Scientist: The binder covers a patch of strand and helix on a PqqD family protein from Pseudomonadota. It is an antibody Fv, numbered sequentially along each chain.

The target: MSFDRIRRAFADGRLTANPLDDGSGVVLDTAGERLLTMNATGMALVQAIEAGTTDEAALTEVLTSRFEVDQERALADLRQFVERLVEALN

The starting design: VH: QVQLVQSGAEVKKPGSSVKVSCKASGYSISDDDTHWVRQAPGQGLEWIGYIDARIGMIEYNQNFKDKATITADESTNTAYMELSSLRSEDTAFYFCARGHLSRGYWGQGTTVTVSS VL: DIQLTQSPSSLSASVGDRVTMSCKSSQSLYSSDKGKNLLAWYQQKPGKAPKLLIYWADKLQSGVPSRFSGSGSGTDFTLTISSLQPEDIATYYCHQSYSVQTFGGGTKLEIK

Backbone model:
């Protein structure tokens, strides 16, 4: 699953996350080629993956426990998020 | 039925800004990305960027990061692209499209003309 | 960034001809995560939005005539029109969504 690829990219410094005070933030490819801005929902997923959470069910629960979203919406958000970060690593 | 309807043609002076709208119907803009593509007269297609309204994720083509600002309003099911500091070379057709363009749904295009 | 090079830049052919055009990518477009080549072909007529013909390199979009087909993988891709029709006059673009999205420069198709 692509979650470990994303976690390694952050651990290896390929991607860097720069959170802002309001919970939003920026993910940067360190080569300067890609810049992704995102809201607090996206940054919560980044922080969970950096902390070692790489299971789809657990990451979905990060969203449902922190935000007012149901499981179906949270799962769709997660899958779209993963797709975008994998594309950033290509 | 899926449809993307863009705002009308704009004639602008250099140095001004313009905001193009893209209203979706038949689906929620929170369910798929909205992409923006430009085409200068007689030229090819350039990808500008996209927004995923669900997580507020936005990415810009690096050539447009200081030119374009992409936003979305879920309550009106409308995506927006604002172009700043307009120059004559920003004269082009601007299209919005659903998803990674592989879904085949495009707006009708908006002409932006930048003229003294 | 991934560069897509289309050839020829323009092409002239007669009704009924088999027409092929090439799109070459500076790097592989095969996604192991999706098991697909993330290459699409678009037809654009003057004053119109591009129309999707082929996605995932070889899948025909719904409503597109079967005379259109796509082939190739990795870095080399081909769009084929098996029997050219008058309404096929257009510019054809390839597009990749493997990484930062880019388009080829286009192949302008004219009919003699």
């Amino acid at each position: 699953m692509s979650f470990d690829r994303i976690r390694r990219a952050f651990a290896d410094g390929r991607l860097t996350a720069n959170p802002l005070d309001d919970g939003s933030g920026v993910v940067l490819d360190t080569a300067g080629e890609r810049l992704l801005t995102m809201n607090a929902t996206g940054m919560a997923l980044v922080q969970a993956i950096e902390a070692g959470t790489t299971d789809e069910a657990a990451l979905t629960e990060v969203l449902t426990s922190r935000f007012e979203v149901d499981q179906e919406r949270a799962l769709a958000d997660l899958r779209q998020f993963v797709e975008r970060l994998v594309e950033a690593l290509n | 039925q899926v449809q993307l309807v863009q705002s009308g043609a704009e004639v602008k002076k250099p140095g001004s800004s313009v905001k193009v709208s893209c209203k979706a119907s038949g689906y929620s803009i929170s369910d798929d990305d909205t992409h923006w593509v430009r085409q200068a007269p007689g030229q090819g297609l350039e990808w500008i960027g996209y927004i995923d309204a669900r997580i507020g994720m936005i990415e810009y083509n690096q050539n447009f990061k200081d030119k374009a600002t992409i936003t979305a309003d879920e309550s009106t099911n409308t995506a927006y692209m604002e172009l700043s500091s307009l120059r004559s070379e920003d004269t082009a057709f601007y299209f919005c499209a659903r998803g990674h363009l592989s879904r085949g749904y495009w707006g009708q295009g908006t002409t932006v003309t930048v003229s003294s | 960034d991934i560069q897509l090079t289309q050839s020829p830049s323009s092409l002239s052919a007669s009704v009924g001809d088999r027409v092929t055009m090439s799109c070459k990518s500076s790097q592989s477009l095969y996604s192991s995560d999706k098991g697909k080549n993330l290459l699409a072909w678009y037809q654009q007529k003057p004053g119109k939005a591009p129309k999707l013909l082929i996605y995932w390199a070889d899948k025909l979009q719904s409503g597109v005539p079967s005379r259109f087909s796509g082939s190739g993988s990795g870095t080399d891709f081909t769009l084929t029109i098996s029997s050219l029709q008058p309404e096929d006059i257009a510019t054809y673009y390839c597009h990749q969504s493997y990484s930062v999205q880019t388009f080829g420069g286009g192949t302008k198709l004219e009919i003699k």

Colleague: VH lies across the strand around target L36 and the helix bearing Q80, F81 and R84, while VL reaches R5, R34 and N90. All structures and binding effects here come from prediction rather than laboratory measurement.

Scientist: Rate VL Y98F with VL S99Y as positive, negative or null for affinity.

Colleague: Strongly negative, by prediction. In the starting design both residues touch target N90, and S99 hydrogen-bonds to target R34. The mutant has no reliable pose, so crowding by the new tyrosine is only a guess.

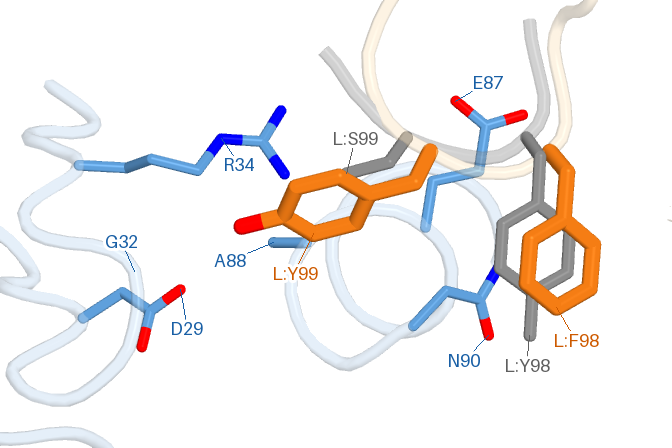
VL S99Y and Y98F near target R34 and N90, with old side chains gray, new ones orange and target residues blue. In every panel, a dashed line is a polar contact in that particular model; the text goes by what most predictions agree on, which may be fewer bonds.

Scientist: Is binding enhanced by VH D33E with VH G56P?

Colleague: No, predicted binding is greatly diminished, with no dependable pose. D33 bonds to target Q80 and R84, and G56 grazes T37 through N39. Proline may distort the loop, though the longer acid could also contribute.

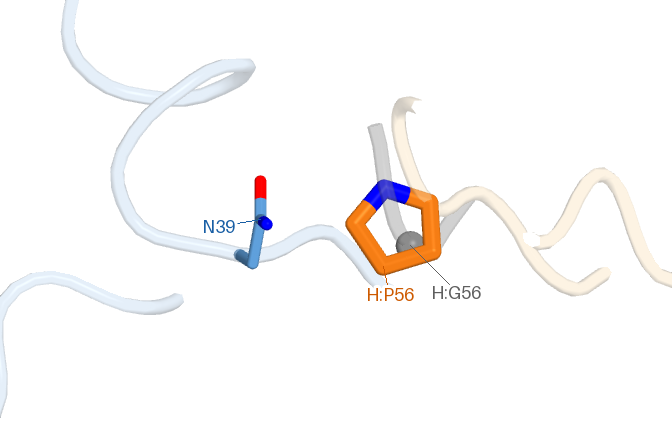
VH G56P beside target N39.

Scientist: How does VH D52P with VL Y98F alter recognition?

Colleague: Modelled recognition worsens. F98 keeps tyrosine's contacts with target N90, but P52 loses a faint touch on Q80. Backbone bonding to target N39 moves from VH I55 to G56, suggesting a rearranged loop, and VL S99 loses its bond to R34.

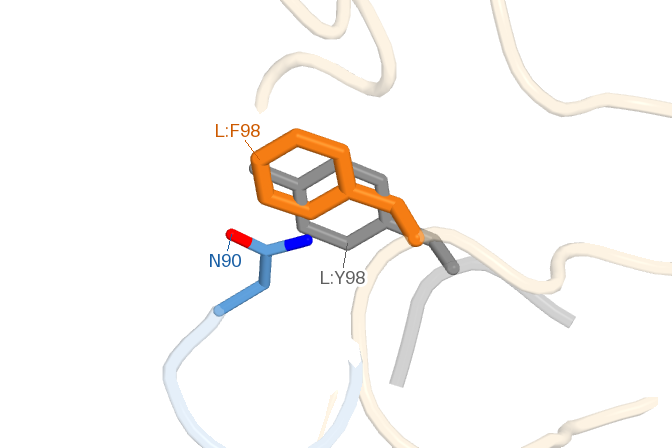
VL Y98F beside target N90.

Scientist: How does VH D52T with VH M57R compare with the current lead?

Colleague: It falls far short in predicted affinity, and its placement is uncertain. D52 only brushes the target, whereas M57 rests against L36, M38, F81 and R84. Arginine probably suits that largely greasy, partly positive patch poorly.

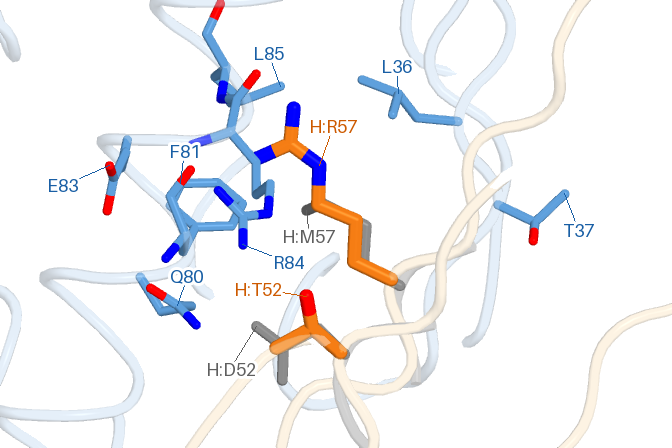
VH M57R and D52T, overlaid on the earlier pose, near target L36, Q80, F81 and R84.

Scientist: Would VH S30Q with VL V100D bind less well?

Colleague: Yes, less well in the prediction. VH position 30 skims target R73 either way. Valine lies against target R34, but aspartate hardly reaches it, so opposite charge seems a poor substitute for packing here.

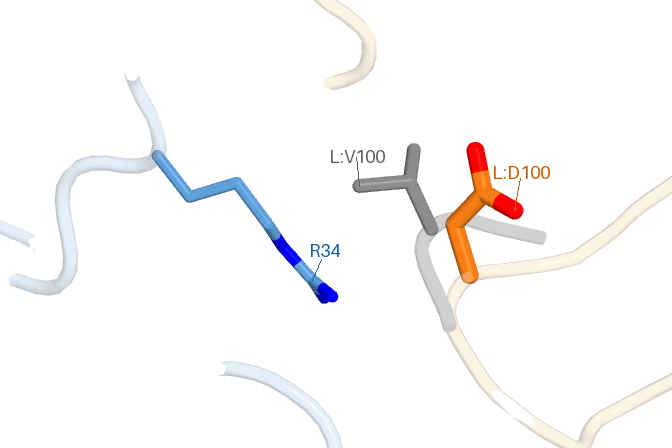
VL V100D beside target R34.

Scientist: What is your rating for VH H100D?

Colleague: Null, most likely, for computed affinity. Histidine's hydrogen bond and packing with target R84 vanish, aspartate makes no lasting contact, and VH E59 ends up near the like-charged target E87. The histidine appears dispensable, and the current lead stays.

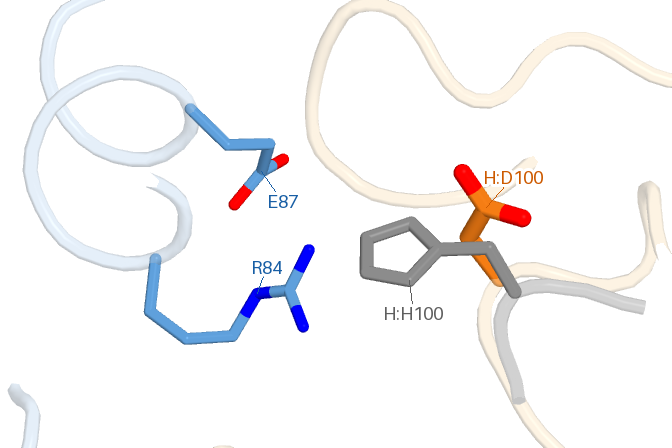
VH H100D near target R84 and E87.

Scientist: Do VH Y50G, VH G56E and VL V100F enhance binding?

Colleague: No, expected binding drops sharply, and no convincing pose emerges. The swaps remove a ring from against target R84, add an acid near N39 and enlarge the residue against R34. Any could be responsible.

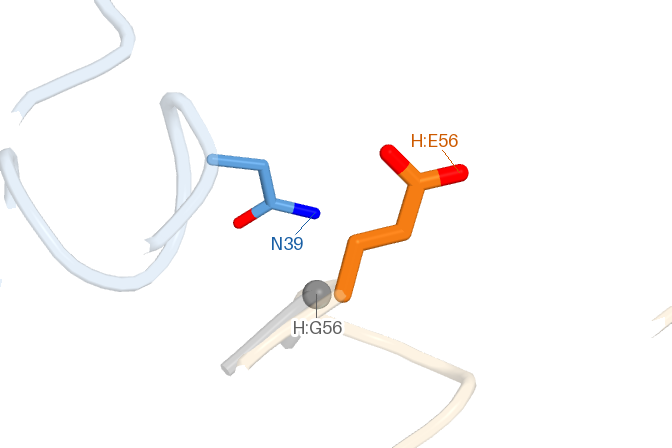
VH G56E beside target N39.

Scientist: What do VH D32G, VH I55R and VL K34R do to recognition?

Colleague: Predicted recognition worsens greatly, leaving no trustworthy pose. D32 has no steady contact, K34 pairs with target E83, and I55 sits against T41 and F81. Putting a charge in that hydrophobic spot is a plausible cause.

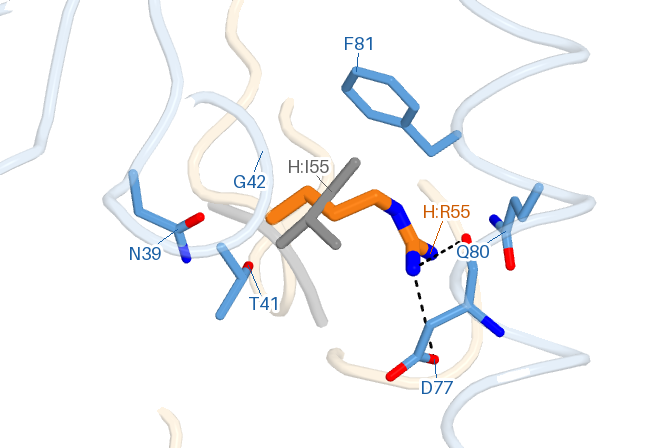
VH I55R near target N39, T41 and F81.

Scientist: How do VH D32H, VL D33M and VL K34Y together compare with the current lead?

Colleague: They fall well below it in modelled affinity, without a settled pose. The VL swaps remove the charges that pair with target R5 and E83, which may matter more than changing the noncontacting D32.

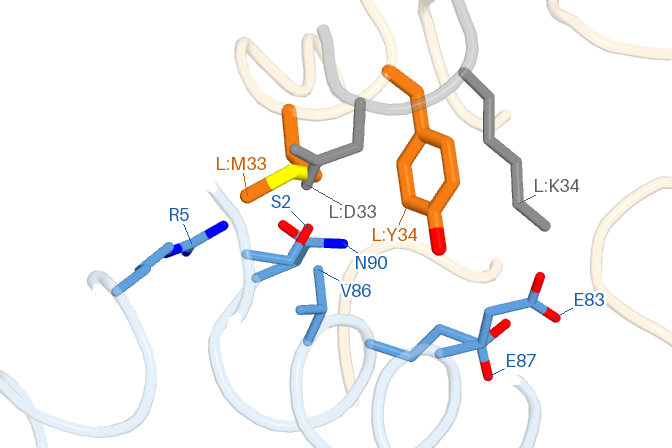
VL D33M and K34Y near target R5, E83 and E87.

Scientist: Would VH D33L bind less well?

Colleague: No, it is predicted to bind far better, and becomes the current lead. Leucine gives up aspartate's bond to target Q80 and salt bridge to R84, packing against R84 instead. VH S30, D52 and R54 now hydrogen-bond to Q80, although VL K34 loses its bridge to E83. Perhaps a partly buried acid costs more in lost hydration than its bonds repay.

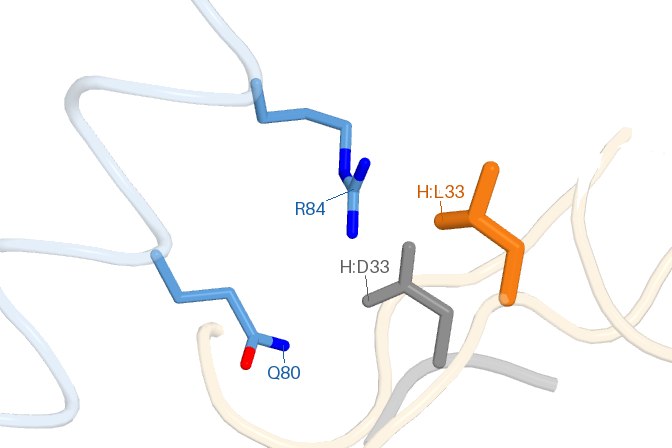
VH D33L beside target Q80 and R84.

Scientist: Is VL V100Y positive, negative or null?

Colleague: Very negative, the prediction says, with no credible pose. Valine fits against target R34, where a large ring may lack room. That would also fit the earlier mutant containing phenylalanine there.

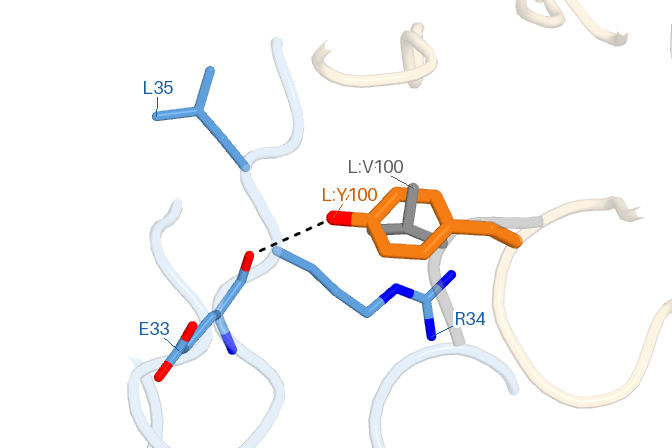
VL V100Y near target E33, R34 and L35.

Scientist: Is binding enhanced by VH Y50F with VH R54Y?

Colleague: Yes, computed binding is enhanced, and both swaps enter the current lead. Position 50 makes only glancing contact before and after. Y54 trades arginine's salt bridge with target D77 for a hydrogen bond, lies against Q80 and R84, and removes a positive charge near R73. That relief may help, but neither swap is isolated. VH L33 also loses its packing on R84.

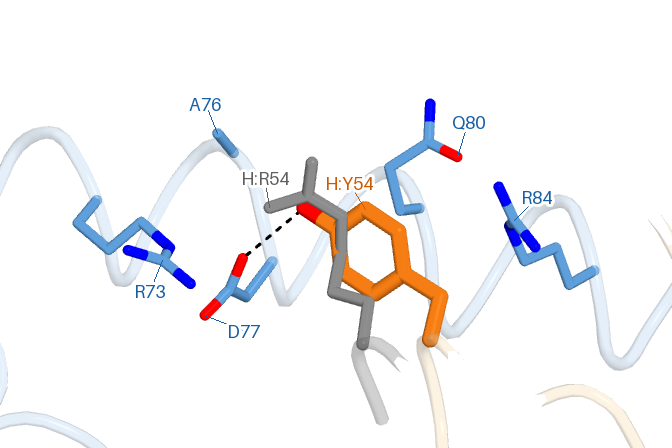
VH R54Y near target R73, D77, Q80 and R84.

Scientist: How does VL S99V change recognition?

Colleague: Recognition is modelled as much worse, and the pose becomes unreliable. In the current lead, serine hydrogen-bonds to the backbone of target G32. Valine has no hydroxyl and is bulkier, so a small polar residue seems preferred.

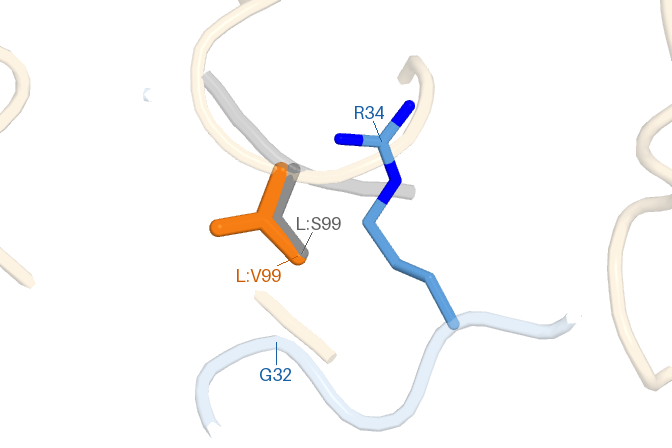
VL S99V, overlaid on the earlier pose, near target G32 and R34.

Scientist: Where does VH D31Y with VH D52R stand against the current lead?

Colleague: Far behind in expected affinity, with no clear pose. D31 merely grazes target R84, but D52 now forms a salt bridge with it. Reversing that charge plausibly turns attraction into repulsion.

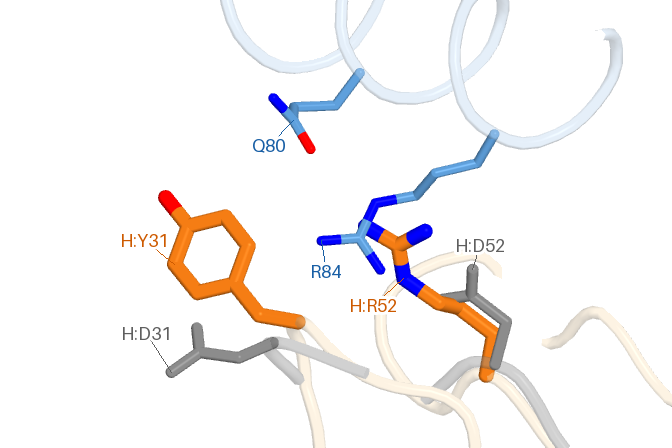
VH D52R and D31Y, overlaid on the earlier pose, near target Q80 and R84.

Scientist: Would VH Y54R, M57F and L101K together bind less well?

Colleague: No, better by prediction, and this mutant becomes the current lead. Where methionine touches target L36 and M38, F57 also reaches F81, R84 and L85. R54 regains the D77 salt bridge along with its closeness to R73, and position 101 stays off the target. The pose shifts, bringing VH F50 against R84. Fuller hydrophobic packing is an attractive explanation, though the swaps share the credit.

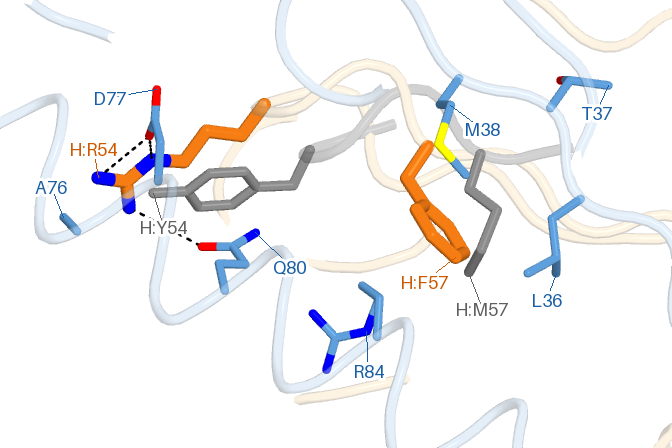
VH M57F and Y54R near target L36, M38, D77 and R84.

Scientist: How do you rate VH R54Y, F57I and H100R together?

Colleague: Strongly negative for predicted affinity. I57 keeps target L36 and M38 but loses F81, R84 and L85, while R100 puts positive charge against R84. Y54 again hydrogen-bonds to D77 in place of the salt bridge. Since it features in an earlier improvement, the other swaps are likelier causes.

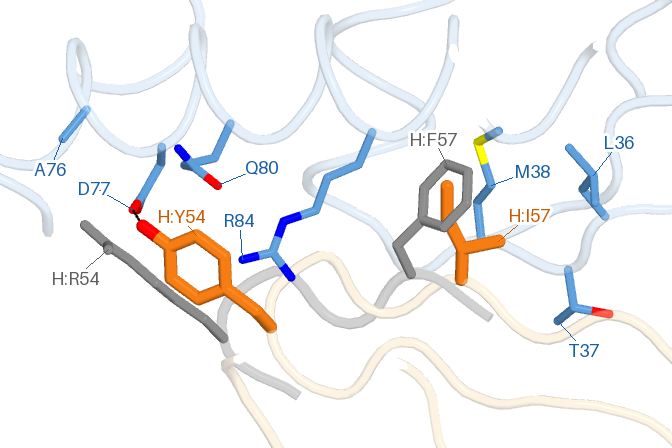
VH F57I and R54Y near target L36, M38, D77 and R84.

Scientist: Which design is best overall?

Colleague: The one carrying VH D33L, Y50F, M57F and L101K, with R54 restored and VL unchanged. Its predicted binding is far better than the start's, and its interface is modelled with confidence.

Its sequences: VH: QVQLVQSGAEVKKPGSSVKVSCKASGYSISDDLTHWVRQAPGQGLEWIGFIDARIGFIEYNQNFKDKATITADESTNTAYMELSSLRSEDTAFYFCARGHKSRGYWGQGTTVTVSS VL: DIQLTQSPSSLSASVGDRVTMSCKSSQSLYSSDKGKNLLAWYQQKPGKAPKLLIYWADKLQSGVPSRFSGSGSGTDFTLTISSLQPEDIATYYCHQSYSVQTFGGGTKLEIK

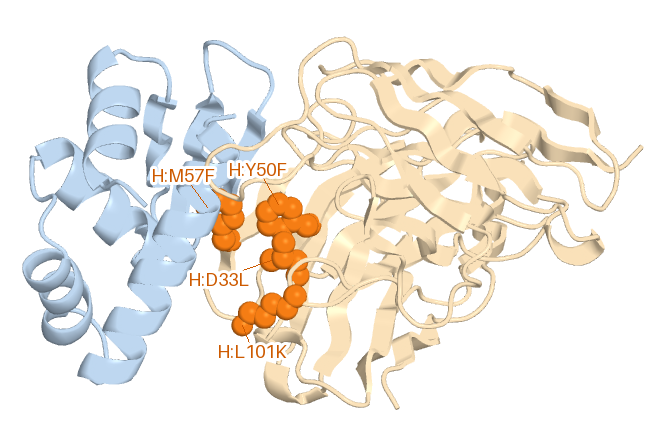
The final complex, with the target pale blue, the binder pale orange and side chains differing from the start as orange spheres.

Scientist: What does this target want from a binder?

Colleague: The predictions favor a large hydrophobic ring at VH 57, covering target L36, M38, F81 and L85, flanked by VH I55 against F81 and VH F50 against R84. The backbones of VH I58 and Y60 pair with the target strand. Leucine beats aspartate at VH 33, the clearest isolated gain.

Around that core, they favor complementary charges: VH D52 with target R84, VH E59 with R34, VL D33 with R5 and VL K34 with E87. Either arginine or tyrosine at VH 54 can engage D77. VL does best with a small polar residue at 99 and compact valine at 100.

Avoid valine at VL 99 and tyrosine at VL 100. On weaker evidence from combined swaps, also avoid proline at VH 52 or 56, and arginine at VH 52, 55, 57 or 100.